# A nanobody against a BolA helix and its neighboring strands

A tyrosine stands out from a helix of the target, a BolA family protein from an unclassified Polynucleobacter. Around it lie valine, histidine and arginine side chains, with strands and a histidine-bearing loop beyond. All structures here are computed, and each effect comes from comparing predicted interfaces rather than from measurement.

Target: MDTSNSTSRNGRIDKYEVALKQALPIDSLKIEDESHLHAGHVGAQGGAGHYRIFIKTPAFNGLTRVQQHRLVYDALSAWMPDEIHALAIVIQ

Starting nanobody: EVQLQESGGGLVQAGGSLRLSCAASGSSISDANVGWYRQAPGKQREVVAVIYLGGIIKYVDSVKGRFTISRDNAKNTVYLQMNSLKPEDTAVYYCNVEDPLSDFYTEWGKGTLVTVSS

Co-folded model of the target and the binder:
Amino acid sequence: MDTSNSTSRNGRIDKYEVALKQALPIDSLKIEDESHLHAGHVGAQGGAGHYRIFIKTPAFNGLTRVQQHRLVYDALSAWMPDEIHALAIVIQ
Amino acid sequence: EVQLQESGGGLVQAGGSLRLSCAASGSSISDANVGWYRQAPGKQREVVAVIYLGGIIKYVDSVKGRFTISRDNAKNTVYLQMNSLKPEDTAVYYCNVEDPLSDFYTEWGKGTLVTVSS
Repeated sequence: MDTSNSTSRNGRIDKYEVALKQALPIDSLKIEDESHLHAGHVGAQGGAGHYRIFIKTPAFNGLTRVQQHRLVYDALSAWMPDEIHALAIVIQ
Repeated sequence: EVQLQESGGGLVQAGGSLRLSCAASGSSISDANVGWYRQAPGKQREVVAVIYLGGIIKYVDSVKGRFTISRDNAKNTVYLQMNSLKPEDTAVYYCNVEDPLSDFYTEWGKGTLVTVSS
């Protein structure tokens, strides 16, 4: 799979959703691009963005917040740091 | 609040090595993304290396195999070991902390200059 088709910001969320659904048993999932809230942030100057991930998954049961982030980072690692500067997880 | 102080920059010949340190004070950085960025004159600041929350480490391709990021949580310090330095590595190097658990709270160091001469 070619993951380099990331120059369009509009297509980024779709592939992140696919990757998360392939890696984790997802009950619900929504990803918001919050890059506009952080537009002056130096770490985003190369086009990398800030994302908030609203997610419900039994894979998080019994995990700490750090471990929950690790599962998400593992699923999306192909786009870090080039497209994803930072992400935050909101558990539903 | 976290305060960051870089050290270890300087002038070095191509092929040489430097070790950068970033001492954090105020709060622990153990539960945050920590990283090194660099900015050459006239260019945008770019990522060099990051340790993400949960332990995943990523490098920009141009430094892979030559640079190593690490941290010592007991000393609240982040390091960048730079080997096989090239003139194109010349930049001001900045330490960064970003806490995704605190709504992306972010701090930057003041930077340390690395000059690599040919």

Numbering is sequential along each chain, not by an antibody scheme. Mutations are always in the binder, and each mutant is compared with the template, the best design so far. At the start, CDR2 lies against the target helix carrying Y73, while CDR3 reaches both that helix and the strands.

## CDR2 beside target R70

My guess from the prediction is that G54I, I56T and D103S together weaken binding severely. In the template, the G54 backbone hydrogen-bonds to target R70, I56 lies against target R70, Y73 and D74, and D103 forms a salt bridge with target R52. The mutant cannot be placed reliably, and the blame cannot be divided among its mutations.

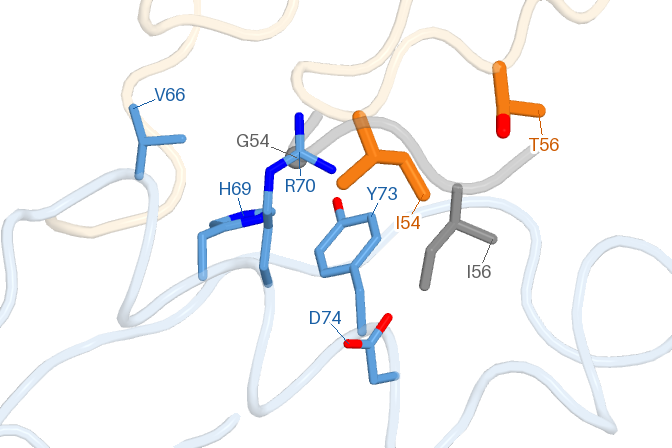
G54I and I56T near target H69, R70 and Y73, with old side chains gray, new ones orange and target residues blue. These views use one predicted model apiece and draw its polar contacts as dashes; the discussion ignores those that don't recur across predictions.

When introduced alone, G54Y is predicted to impair binding greatly. The backbone bond to target R70 gives way to an uncertain docking. Glycine may be needed because space is tight, or because the loop takes a bend that other residues resist.

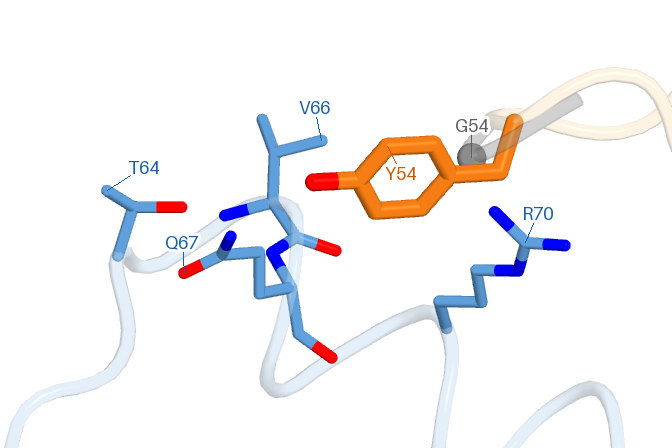
G54Y beside target V66, Q67 and R70.

## The helix and strands beneath CDR3 and CDR2

Predicted binding after E98R, P100G and L101M: sharply reduced. In the template, E98 hydrogen-bonds to target H50 and H85, P100 grazes the helix and a strand, and L101 rests on target R65 and H69. No dependable complex emerges. Charge reversal or a floppier loop could be responsible, but neither is tested alone.

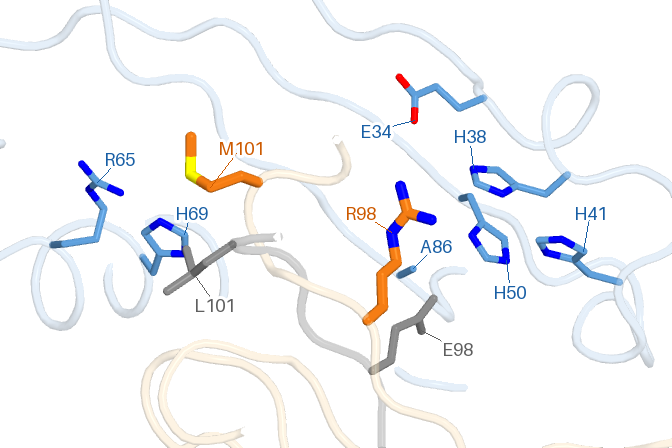
E98R and L101M with target H50, R65, H69 and nearby residues.

As long as L53V is included, this binder is expected to fall far short of the template. L53 covers target V66, H69 and Y73, whereas the valine mutant finds no settled position. Valine is a carbon shorter and may not span the patch.

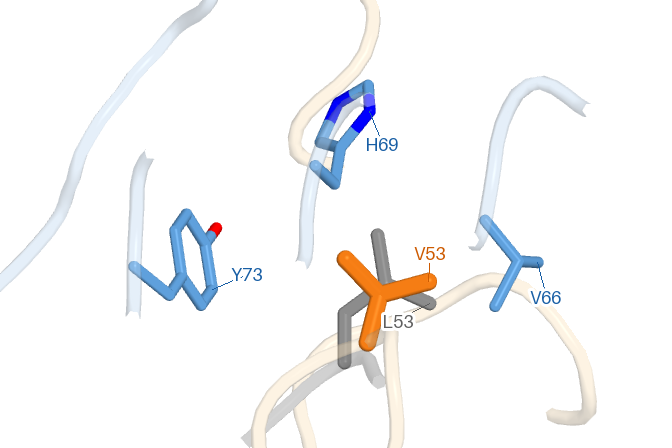
L53V facing target V66, H69 and Y73.

Introduce L101D and what you get is a steep decline in predicted binding. Leucine lies against target R65 and H69, and with aspartate the binding mode becomes uncertain. An acid might seem to suit arginine, but this spot apparently favors nonpolar contact.

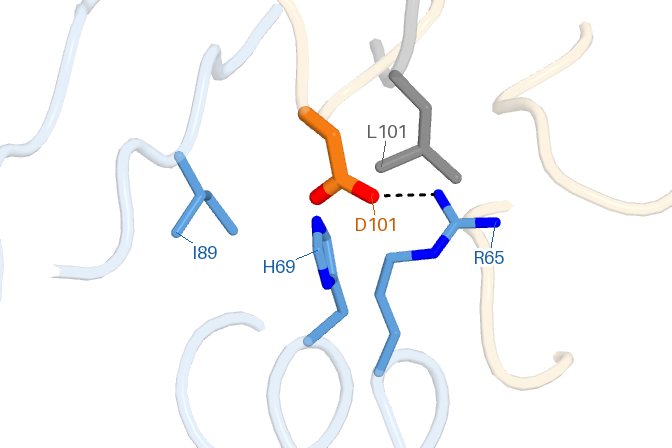
L101D near target R65, H69 and I89.

Assessed against the target, the A32M, L53I, I56L mutant is predicted to bind much more strongly than the template. Position 32 makes no steady target contact before or after. I53 keeps leucine's partners, target V66, H69 and Y73, while L56 keeps target R70 and Y73 but leaves D74.

Elsewhere, binder P100 settles onto target H69, K58 loses its packing against target S77, and E98 loses its hydrogen bond to target H85. These shifts do not readily explain the gain, and no single mutation can claim it. All three enter the template.

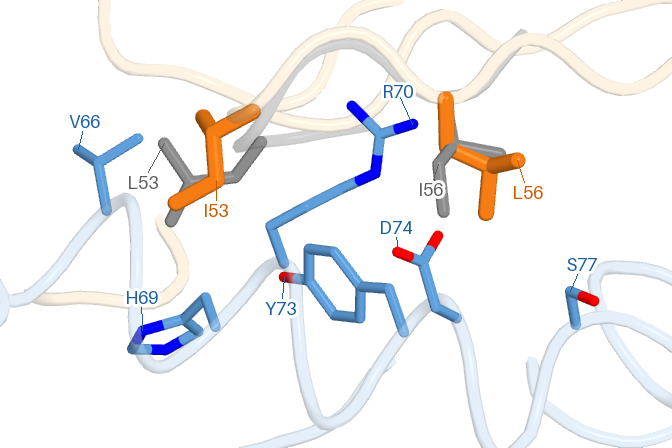
L53I and I56L along target V66, H69, R70 and Y73.

My guess, on the modelled complex, is that I53F, P100A and T106D together weaken binding. F53 gains target R65 and retains V66 and H69, but lets go of Y73. A100 trades proline's packing on target H69 for a backbone hydrogen bond to it. D106 touches and hydrogen-bonds to target H41, where threonine has no steady contact in this template. Losing the tyrosine may outweigh the new bonds, though the mutations are not separated.

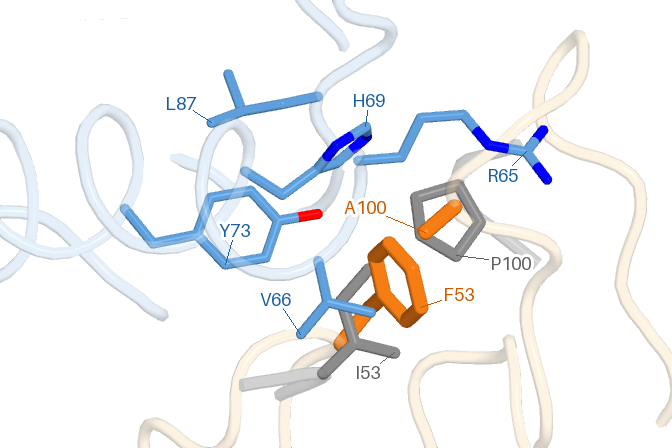
I53F and P100A around target R65, H69 and Y73.

## The rim at target R65 and R70

When introduced into this binder, G54E heavily impairs predicted binding. Glycine's backbone bonds to target R70, and although glutamate could in principle pair with that arginine, no convincing complex forms. Complementary charge does not seem to offset the cost of a side chain here.

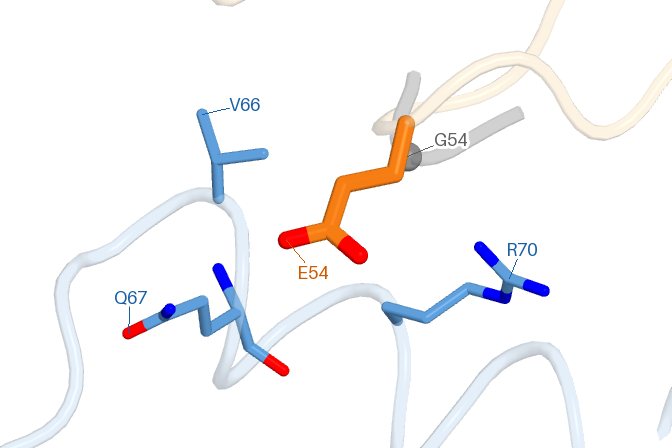
G54E beside target V66, Q67 and R70.

Computed binding after L101I: much reduced. Leucine in this template contacts target R65, and isoleucine adds H69. However, binder F104 loses target L87 and A88, and K58 loses target M80. Branching next to the backbone may shift CDR3 enough to unseat the phenylalanine.

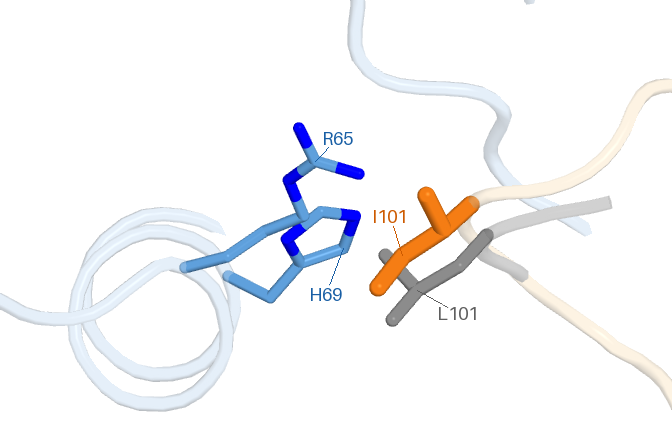
L101I against target R65 and H69.

With G54H included, the binder is expected to underperform the template by a wide margin. Again a design that hydrogen-bonds to target R70 becomes one with no reliable placement. Aromatic, acidic and now polar replacements fare alike, which points to glycine's size or backbone freedom.

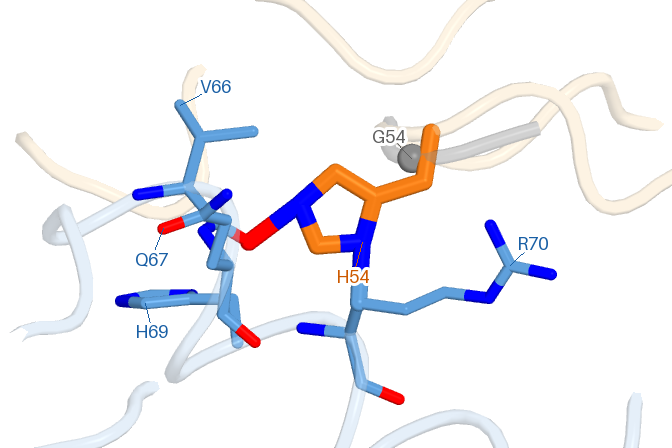
G54H near target V66, H69 and R70.

## The patch at target Y73 and M80

Introduce Y52E and the prediction is a large drop in binding. Binder Y52 lies on target Y73 and M80, and the mutant has no trustworthy docked arrangement. Glutamate probably fails by replacing a broad ring with a charge that is costly to bury against these side chains.

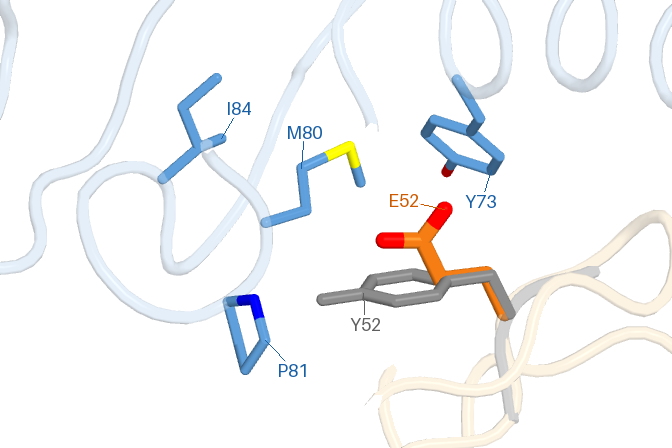
Y52E, laid onto the earlier design's pose, near target Y73, M80, P81 and I84.

## CDR3 around target H69

The L101M mutant is predicted to bind the target more strongly than the template. Leucine contacts target R65, while methionine extends across R65, V66 and H69. Its flexible, unbranched chain may follow the helix without the disturbance seen with isoleucine. It also suggests that methionine was not the problem in the earlier triple mutant, though the background differs. M101 joins the template.

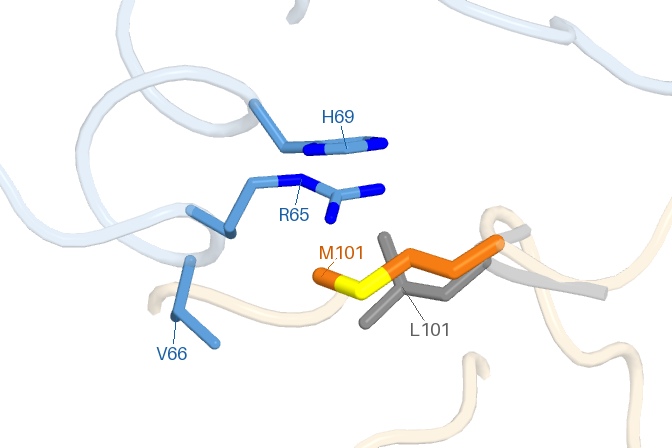
L101M across target R65, V66 and H69.

My guess from the computed structures is that P100L weakens binding considerably. Proline sits against target H69, but leucine only brushes H69 and Y73, and binder L56 loses target R70. Leucine may be the wrong shape to settle here, displacing the binder instead.

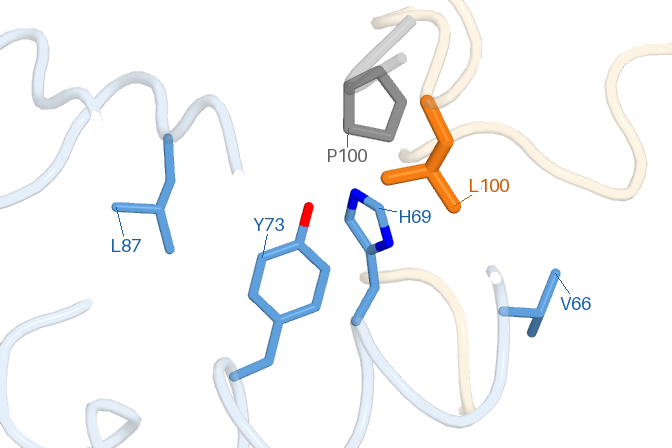
P100L near target H69, Y73 and L87.

When introduced into the same template, P100V improves predicted binding. The contact at this position moves from target H69 to L87 and A88 on the strand. Binder Y37 also gains target G43, K58 regains target S77, and E98 gains a hydrogen bond to target H50. Compact valine seems to fit where the longer leucine does not, and it is carried forward.

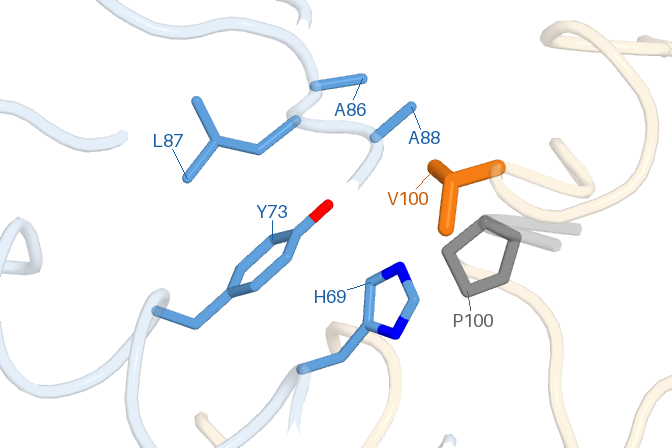
P100V among target H69, Y73, L87 and A88.

Predicted binding after the reversion M101L: unchanged, tentatively. Methionine now rests on target R65 and H69, which leucine only skims, yet the lighter contact has no clear cost. Methionine's advantage apparently depends on context and fades with V100 present. The template keeps M101.

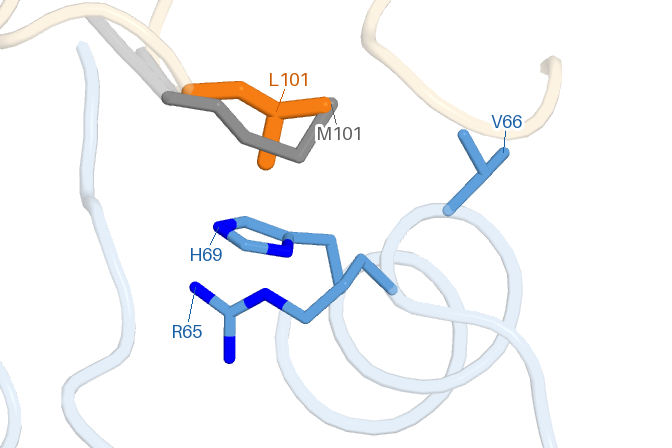
M101L beside target R65, V66 and H69.

## The helix toward target S77

As long as L56Y is included, the binder is expected to trail the template badly. L56 fits against target R70, Y73 and S77, while the tyrosine mutant yields no credible complex. The rigid ring is probably too large for a space that accepts leucine or isoleucine.

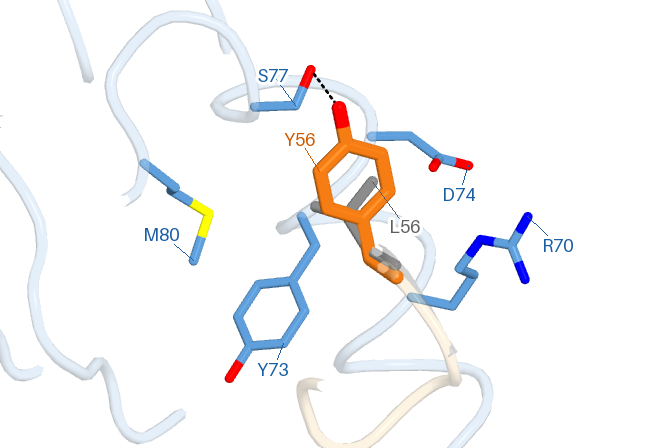
L56Y near target R70, Y73, D74 and S77.

## What the target asks of a binder

The best design carries A32M, L53I, I56L, P100V and L101M. Its interface is modelled with confidence, and its predicted binding is far better than the starting nanobody's.

Final nanobody: EVQLQESGGGLVQAGGSLRLSCAASGSSISDMNVGWYRQAPGKQREVVAVIYIGGLIKYVDSVKGRFTISRDNAKNTVYLQMNSLKPEDTAVYYCNVEDVMSDFYTEWGKGTLVTVSS

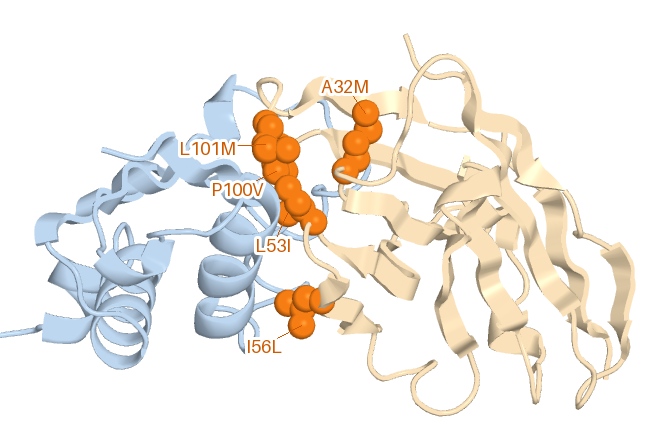
The final complex, with the target pale blue, the binder pale orange and side chains that differ from the start as orange spheres.

The predictions favor a closely fitted, mostly nonpolar CDR2 along the target helix. That means tyrosine at binder position 52 against target Y73 and M80, isoleucine or leucine at 53 over target V66, H69 and Y73, and leucine or isoleucine at 56. Glycine is favored at 54, with its backbone bonded to target R70.

In CDR3, they favor valine at 100 against target L87 and A88, and methionine or leucine at 101 by target R65 and H69. Binder F104 lies across target H38, H50 and the A86–A88 strand, E98 hydrogen-bonds to target H50 and H85, and D103 pairs with target R52 despite the like charge of nearby target E34. None of these three is mutated alone, so their importance is inferred from contacts. The same holds for framework residues such as K58 at target S77 and W108 at target V42.

The predictions disfavor the side chains tried at 54, acids at 52 and 101, valine at 53, tyrosine at 56, leucine at 100 and isoleucine at 101. Hydrophobicity alone is not enough on this surface, where length and branching separate the favored residues from their close relatives.